# Shaping a minibinder against an acyl-CoA thioester hydrolase

The target, an acyl-CoA thioester hydrolase from Fibrobacteraceae: MNQEMKYSPIEHTAHIEVRYAETDAMAIVHHSVYAIWFEQARTEIFRNNGVPFDAFEAEGYHSPLLSIESQFMKPCRYGEVVDVHLKLAQVDRLRFAFFYEIRVNGELRTTGKTTHIFTMHDKPCRRAPEAFLKAFFSDAV

The starting binder, 63 residues long: MDLLDKFYDILFEFVRKKGKDFNVRFYYDYDKPREFTFEYNGKLYVIYLDDDGDYTVETYDLN

Co-folded model of the target and the binder:
Amino acid sequence: MNQEMKYSPIEHTAHIEVRYAETDAMAIVHHSVYAIWFEQARTEIFRNNGVPFDAFEAEGYHSPLLSIESQFMKPCRYGEVVDVHLKLAQVDRLRFAFFYEIRVNGELRTTGKTTHIFTMHDKPCRRAPEAFLKAFFSDAV
Amino acid sequence: MDLLDKFYDILFEFVRKKGKDFNVRFYYDYDKPREFTFEYNGKLYVIYLDDDGDYTVETYDLN
Repeated sequence: MNQEMKYSPIEHTAHIEVRYAETDAMAIVHHSVYAIWFEQARTEIFRNNGVPFDAFEAEGYHSPLLSIESQFMKPCRYGEVVDVHLKLAQVDRLRFAFFYEIRVNGELRTTGKTTHIFTMHDKPCRRAPEAFLKAFFSDAV
Repeated sequence: MDLLDKFYDILFEFVRKKGKDFNVRFYYDYDKPREFTFEYNGKLYVIYLDDDGDYTVETYDLN
């Protein structure tokens, strides 16, 4: 049975300057840093669309990661400004996904995907919070 | 300390040692926190990490 993902029309780009502490002796960004950049882009898109994650947490919601995948094509380096482009989709009733593209001066360096669910008091929600759906999937009432 | 960070270190060293090509694709499932899958240069690798920090690698051809 094939289910089609539903994409939000809302997108975001985070602009991040590479820090010296994030690089090795060859000025190459450590692989572990990319997940931090993905998280920053997620935090920004939630905040910018009126659903900051701390407000959800105050209500007892969390959004744990189920999986992460990425393709590293070219390294990022100290002194560069990375553009982390973010899209999101509802995978099914329980799960949603973020898709990332990291570019430097328009050149694609890395792609990524993270898959998530919402929990309420440490139990999976059967539906995403209404505020989330309203902010990103306005026709899903 | 996050187990994913250990896998990143293993991956980074592996890619540096093997090659001229940075291009690698990985997958990590948080429900299987001690295994890590990556594709590099036509091969699929699965890393298994034990409690002592040692690891084994299974390798499969994709071609």

The site has two parts. One is the target strand from L66 to F72, which pairs through backbone hydrogen bonds with binder V24, F26, Y28 and Y30. The other is the target helix bearing H31 and S32, which faces Y8 and F12 on the binder's first helix. Between them, binder F22 reaches from a loop to target H31 and the stretch from F72 to P75.

Every structure and change in binding described here is computed rather than measured. Each round makes substitutions in the parent sequence, the best design so far, and is judged against it.

## The paired strands and their neighbours

Round 1. With L11I in the binder's helix and Y27F and Y28M in its strand, would you expect a stronger or weaker binder?

Prediction: Much weaker. In the parent, Y27 lies against target S67 and E69, Y28 pairs with target I68, and L11 grazes target H31. The variant cannot be placed reliably on the target, so its contacts offer no explanation.

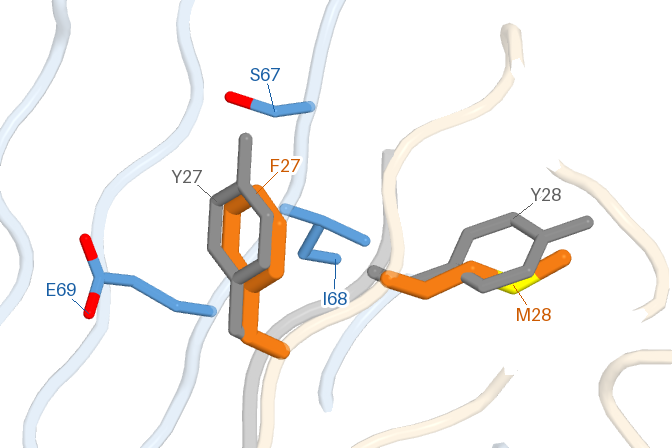
Y27F and Y28M beside target S67, I68 and E69, with old side chains in gray, new ones in orange and target residues in blue. Here and below, any dashes link polar atoms that lie close in one sampled model; the text counts only contacts that most of the models share.

Round 2. Do the strand substitutions F26V, Y28N and D29S tighten or loosen the modelled complex?

Prediction: They loosen it. Binder F26 covers target I68, E69, S70 and F72, Y28 also rests on I68, and D29 hardly meets the target. No dependable pose emerges. Losing both rings plausibly leaves too little nonpolar surface to bury.

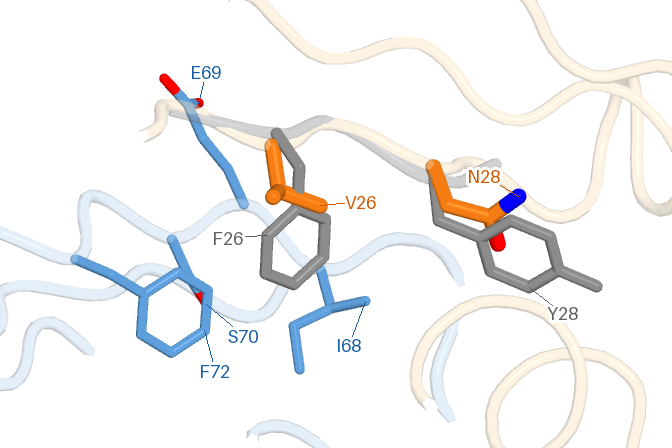
F26V and Y28N beside target I68, E69, S70 and F72.

Round 3. Is there any binding benefit from F26R alone?

Prediction: None; it is a liability. The model finds no convincing placement. Arginine presumably suits this spot poorly because it brings a charge to where phenylalanine meets the target's nonpolar I68 and F72.

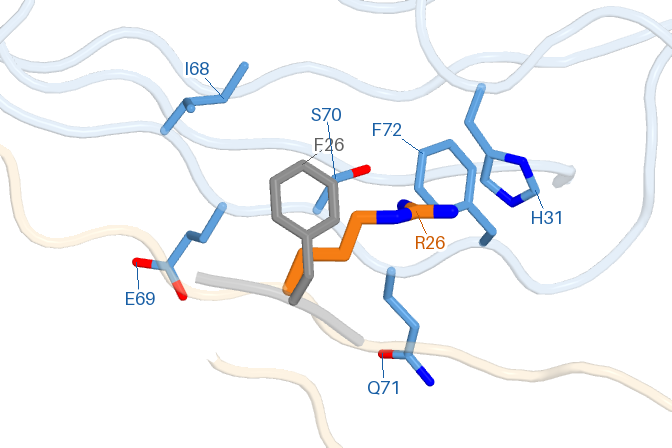
F26R laid onto the parent's pose, near target H31, I68, S70 and F72.

Round 4. If N23L, Y27N and D29E are made together, would you call the result stronger or weaker?

Prediction: Far weaker. Binder N23, in the loop before the strand, hydrogen-bonds to target Q71 and touches M73. A leucine side chain cannot form such a bond, and asparagine at 27 offers less surface than tyrosine. Either could matter, but the variant's pose is too uncertain to tell.

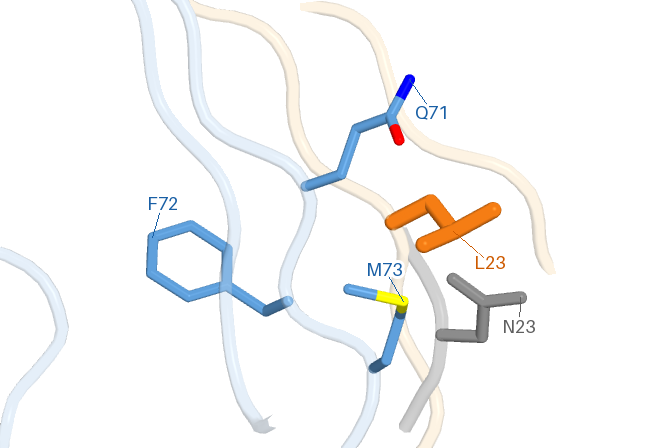
N23L beside target Q71, F72 and M73.

Round 5. In the model, do L4V, V24A and Y28F tighten or loosen the complex?

Prediction: They loosen it. Binder V24 rests on target F72, while Y28 and, faintly, the helix residue L4 meet target I68. Every substitution trims a side chain, which may thin the packing, though again there is no trustworthy pose to inspect.

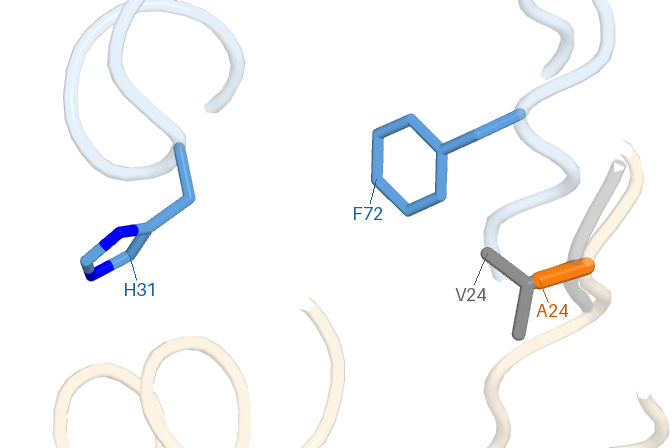
V24A beside target H31 and F72.

Round 6. Does binding gain anything from K20N, F26M and D29S?

Prediction: Yes, it gains, and this becomes the parent sequence. In the binder's loop, N20 reaches target I28, where K20 has no lasting contact. M26 keeps the backbone bond to target S70 and the packing against I68 and F72, while S29 stays peripheral. Binder V15 also meets target H31, and binder F22 meets target Y34. Flexible, nonpolar methionine may let the surfaces settle together, but no single substitution can take the credit.

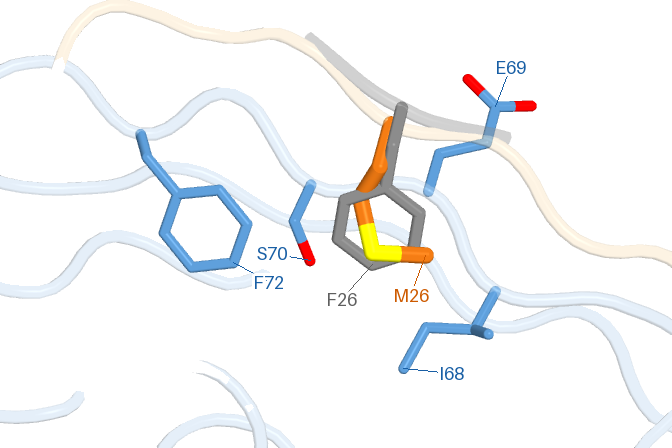
F26M beside target I68, E69, S70 and F72.

Round 7. Would D9T, R25H and M26I make a stronger or weaker binder?

Prediction: Weaker. In the binder's helix, T9 loses the aspartate's hydrogen bond to target H30. On the strand, I26 no longer reaches target I68, perhaps because it is shorter and more rigid than methionine. Binder H25 adds a hydrogen bond to target E69, but the combination still falls behind.

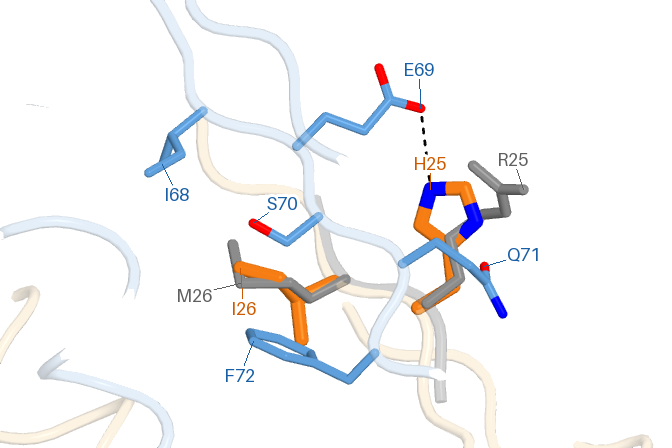
M26I and R25H beside the target strand from I68 to F72.

## Around target H31 and along the adjoining strand

Round 8. Do the helix substitutions Y8F, L11A and F12Y tighten or loosen the computed complex?

Prediction: They loosen it greatly. Binder F8 adds contact with target F72, but A11 falls short of target H31, and Y12 keeps H31 while losing target D24 and H30. Binder V15 also leaves H31. Poorer coverage of that histidine is a plausible cause.

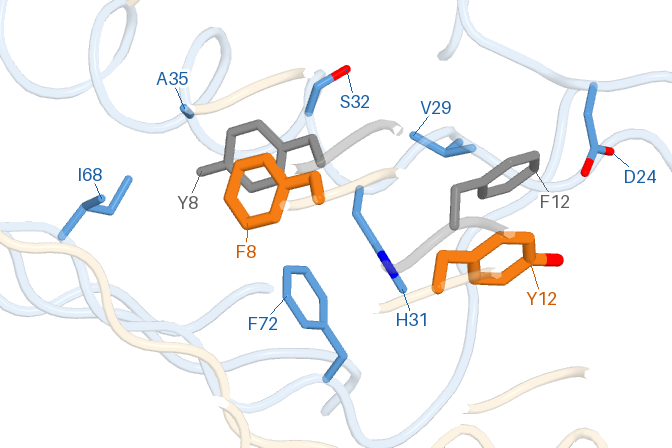
Y8F and F12Y near target D24, H31, S32 and F72.

Round 9. Is there any benefit from F12D alone?

Prediction: Yes, binding improves, and D12 joins the parent sequence. Phenylalanine lies against target D24, H30 and H31, whereas aspartate hydrogen-bonds to both histidines and to the backbone of H31. A carboxylate often suits the start of a helix, where backbone NH groups lack partners. That fit appears to outweigh binder V24 losing its packing on target F72 and its bond to Q71.

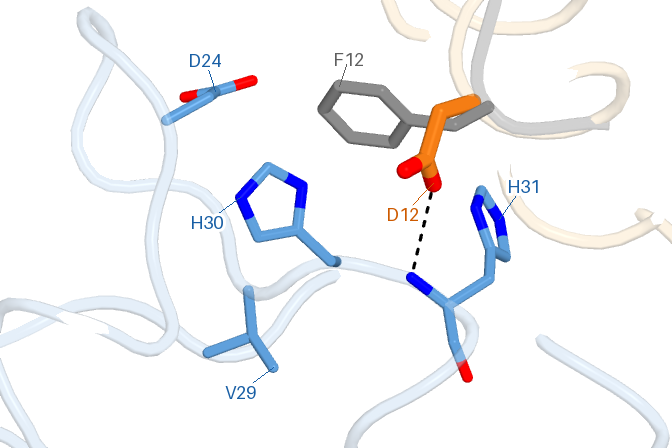
F12D beside target D24, V29, H30 and H31.

Round 10. With only R25F, on the binder's strand, is the result stronger or weaker?

Prediction: Much weaker. Arginine lies along target Q71, and with phenylalanine the model cannot settle on a binding pose. This face of the target strand displays polar E69 and Q71, so it may be a poor home for a hydrophobic ring.

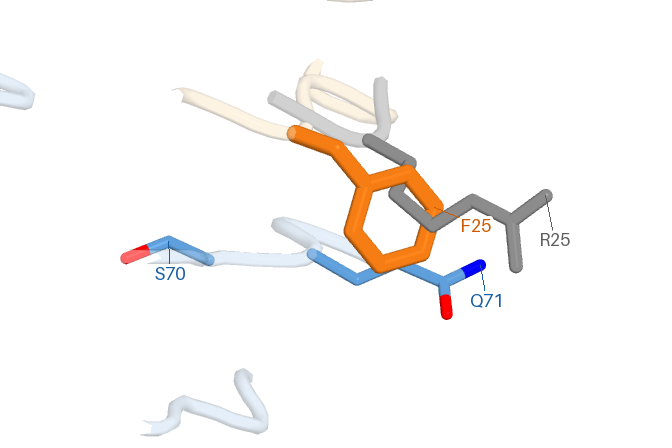
R25F beside target S70 and Q71.

Round 11. Is the modelled complex tighter or looser with Y8N, M26A and Y30T?

Prediction: Looser. Binder N8 loses target H31, A26 gives up its packing on target I68, S70 and F72, and T30 loses target L65. The backbone bonds at 26 and 30 survive, and binder R25 gains a salt bridge to target E69. Strand pairing, it seems, needs support from side-chain packing.

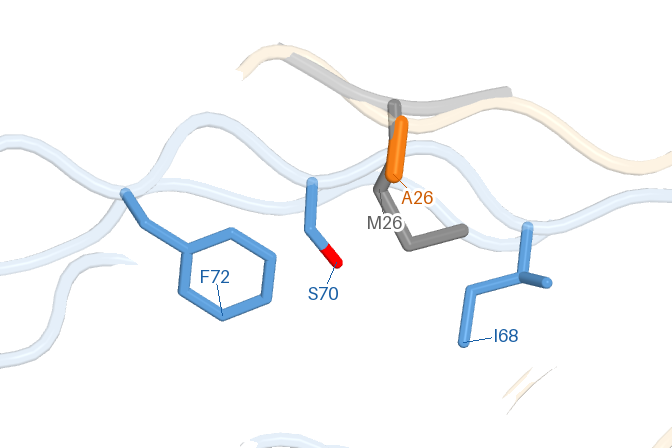
M26A beside target I68, S70 and F72.

## The binder's loop and helix near target H31 and F72

Round 12. Does F22Y, in the binder's loop, bring any binding benefit?

Prediction: No, it is a liability. Tyrosine gains a hydrogen bond to target H31 and keeps most of the ring's packing, but loses target Y34. The new bond may not repay the cost of taking a hydroxyl out of water.

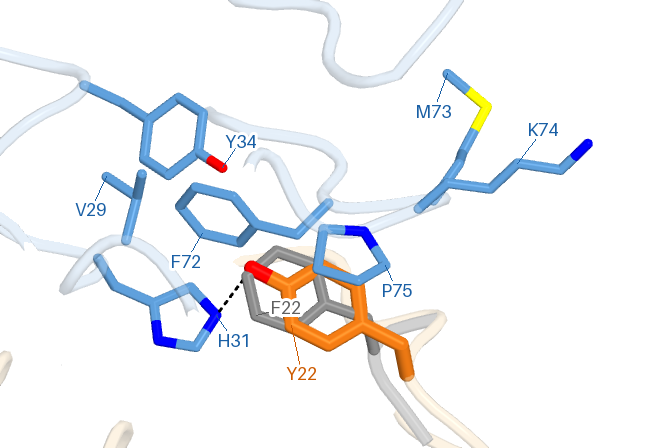
F22Y among target H31, Y34, F72 and P75.

Round 13. If F22Y comes with L11F and Y27L, would you expect stronger or weaker binding?

Prediction: Far weaker. Binder F11 touches target H31 and F72, while Y22 retains only target M73 and K74. Binder L27 loses target S67, and D12 loses its bond to target H30. The rings at 11 and 22 may be competing for the same space.

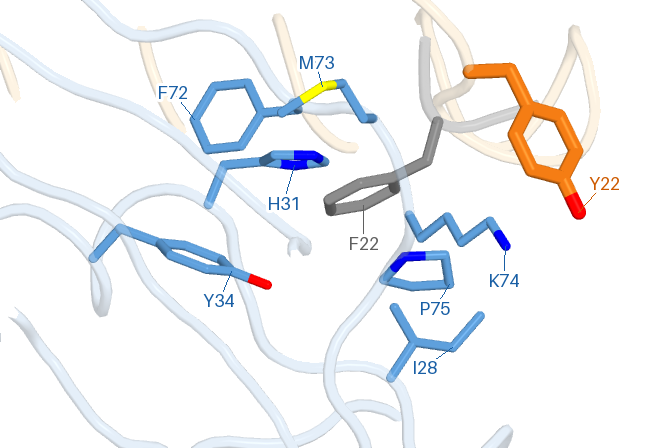
F22Y near target I28, H31, F72, M73 and K74.

Round 14. Do Y8M, D12E and R25H tighten or loosen the complex in the model?

Prediction: They loosen it. Binder E12 still bonds to target H31, but loses H30 and brings its negative charge close to target D24. That mismatch may outweigh the new contacts from binder M8 to target F72 and from binder H25 to target E69.

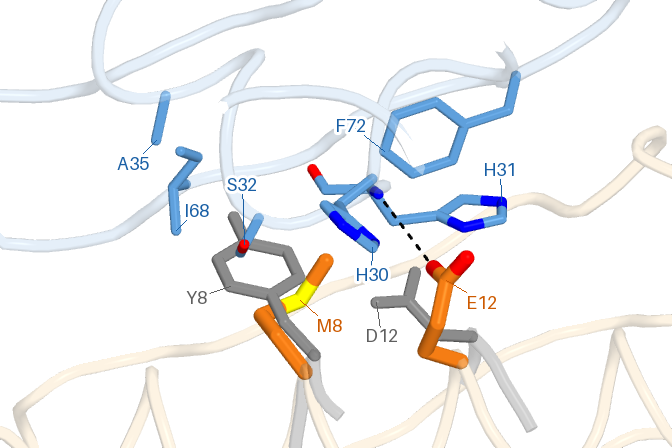
D12E and Y8M near target H30, H31, S32 and F72.

Round 15. Is anything gained from D5S, F22Y and Y27K together?

Prediction: Yes, binding benefits, and all three enter the parent sequence. Binder S5 makes no lasting contact, where D5 only brushes target S32. Y22 again bonds to target H31, and K27 lies against target E69, where its opposite charge may help, although no salt bridge appears. Binder L11 and V24 both gain packing on target F72. Since F22Y alone is unfavorable, the gain probably depends on one or both of its companions.

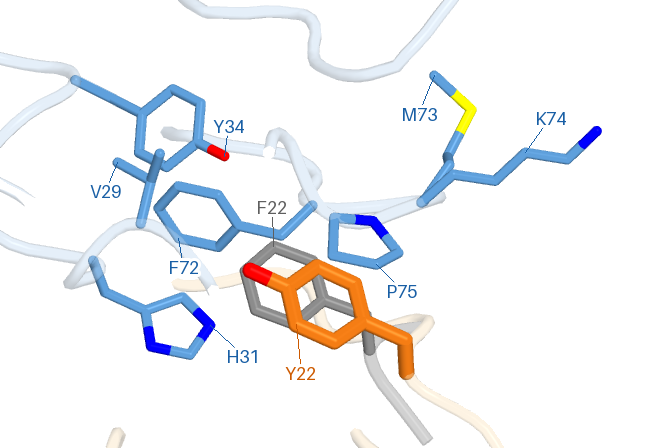
F22Y beside target H31, F72, K74 and P75.

Round 16. Would you call the binder stronger or weaker after Y8I?

Prediction: Weaker. Isoleucine still touches target H31 and S32, but binder L11 slips off H31 and binder D12 loses its bond to target H30. Tyrosine may therefore help position the helix for its neighbours.

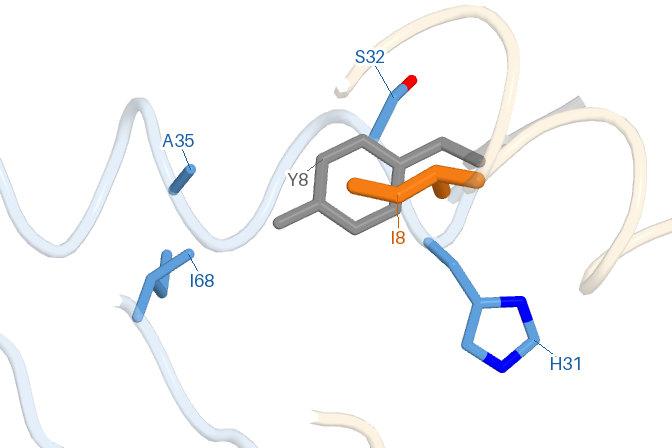
Y8I beside target H31, S32, A35 and I68.

Round 17. Do L11M, D12E and N23G leave the computed complex tighter or looser?

Prediction: Looser. Binder M11 loses target F72, E12 again misses target H30, and G23 gives up target Q71 and M73. Binder K17 forms a new salt bridge with target D24, apparently too little to offset these losses.

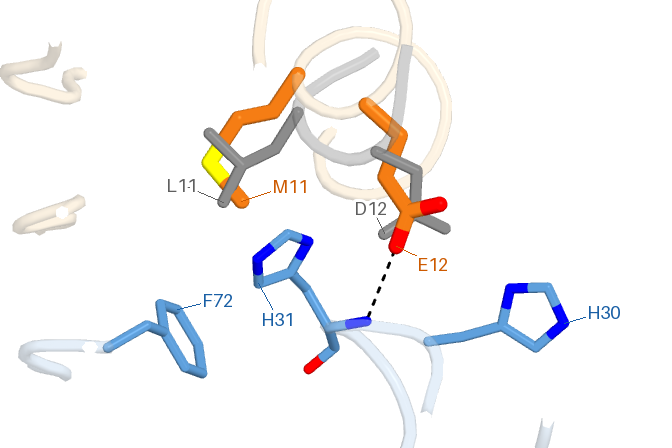
D12E and L11M beside target H30, H31 and F72.

## The whole interface

The best design comes from round 15: MDLLSKFYDILDEFVRKKGNDYNVRMKYSYDKPREFTFEYNGKLYVIYLDDDGDYTVETYDLN

It carries D5S, F12D, K20N, F22Y, F26M, Y27K and D29S. It is predicted to bind far better than the starting design, and its interface is modelled with confidence.

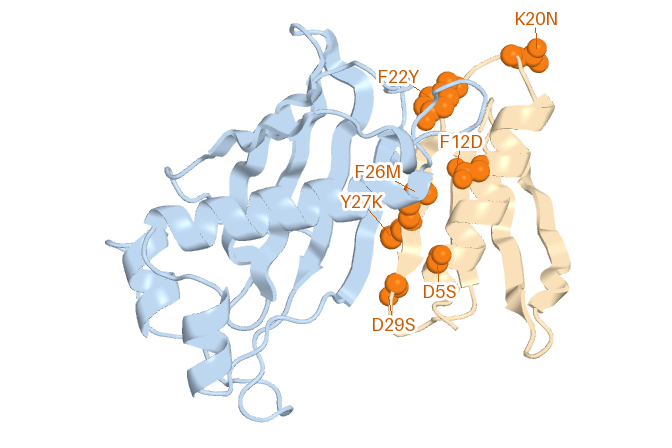
The final complex, with the target in pale blue, the binder in pale orange and side chains that differ from the start as orange spheres.

What does this target want from a binder? The predictions favor backbone pairing from binder positions 24, 26, 28 and 30 to target F72, S70, I68 and L66, backed by side-chain packing. Position 26 suits methionine or phenylalanine, nonpolar residues long enough to span target I68 and F72. Toward target Q71 and E69, the favored binder residues are polar: N23, R25 and K27.

Around target H30 and H31, the predictions favor aspartate at binder position 12, the only improvement shown by a lone substitution. Binder Y8, L11 and V15 supply the surrounding packing. An aromatic ring at 22 links target H31 to F72, with tyrosine succeeding only alongside other changes.

The predictions argue most directly against arginine at 26, phenylalanine at 25 and isoleucine at 8. Less directly, since the evidence comes from combined substitutions, they discourage lengthening D12 to glutamate, replacing N23, or cutting the packing side chains down to small ones.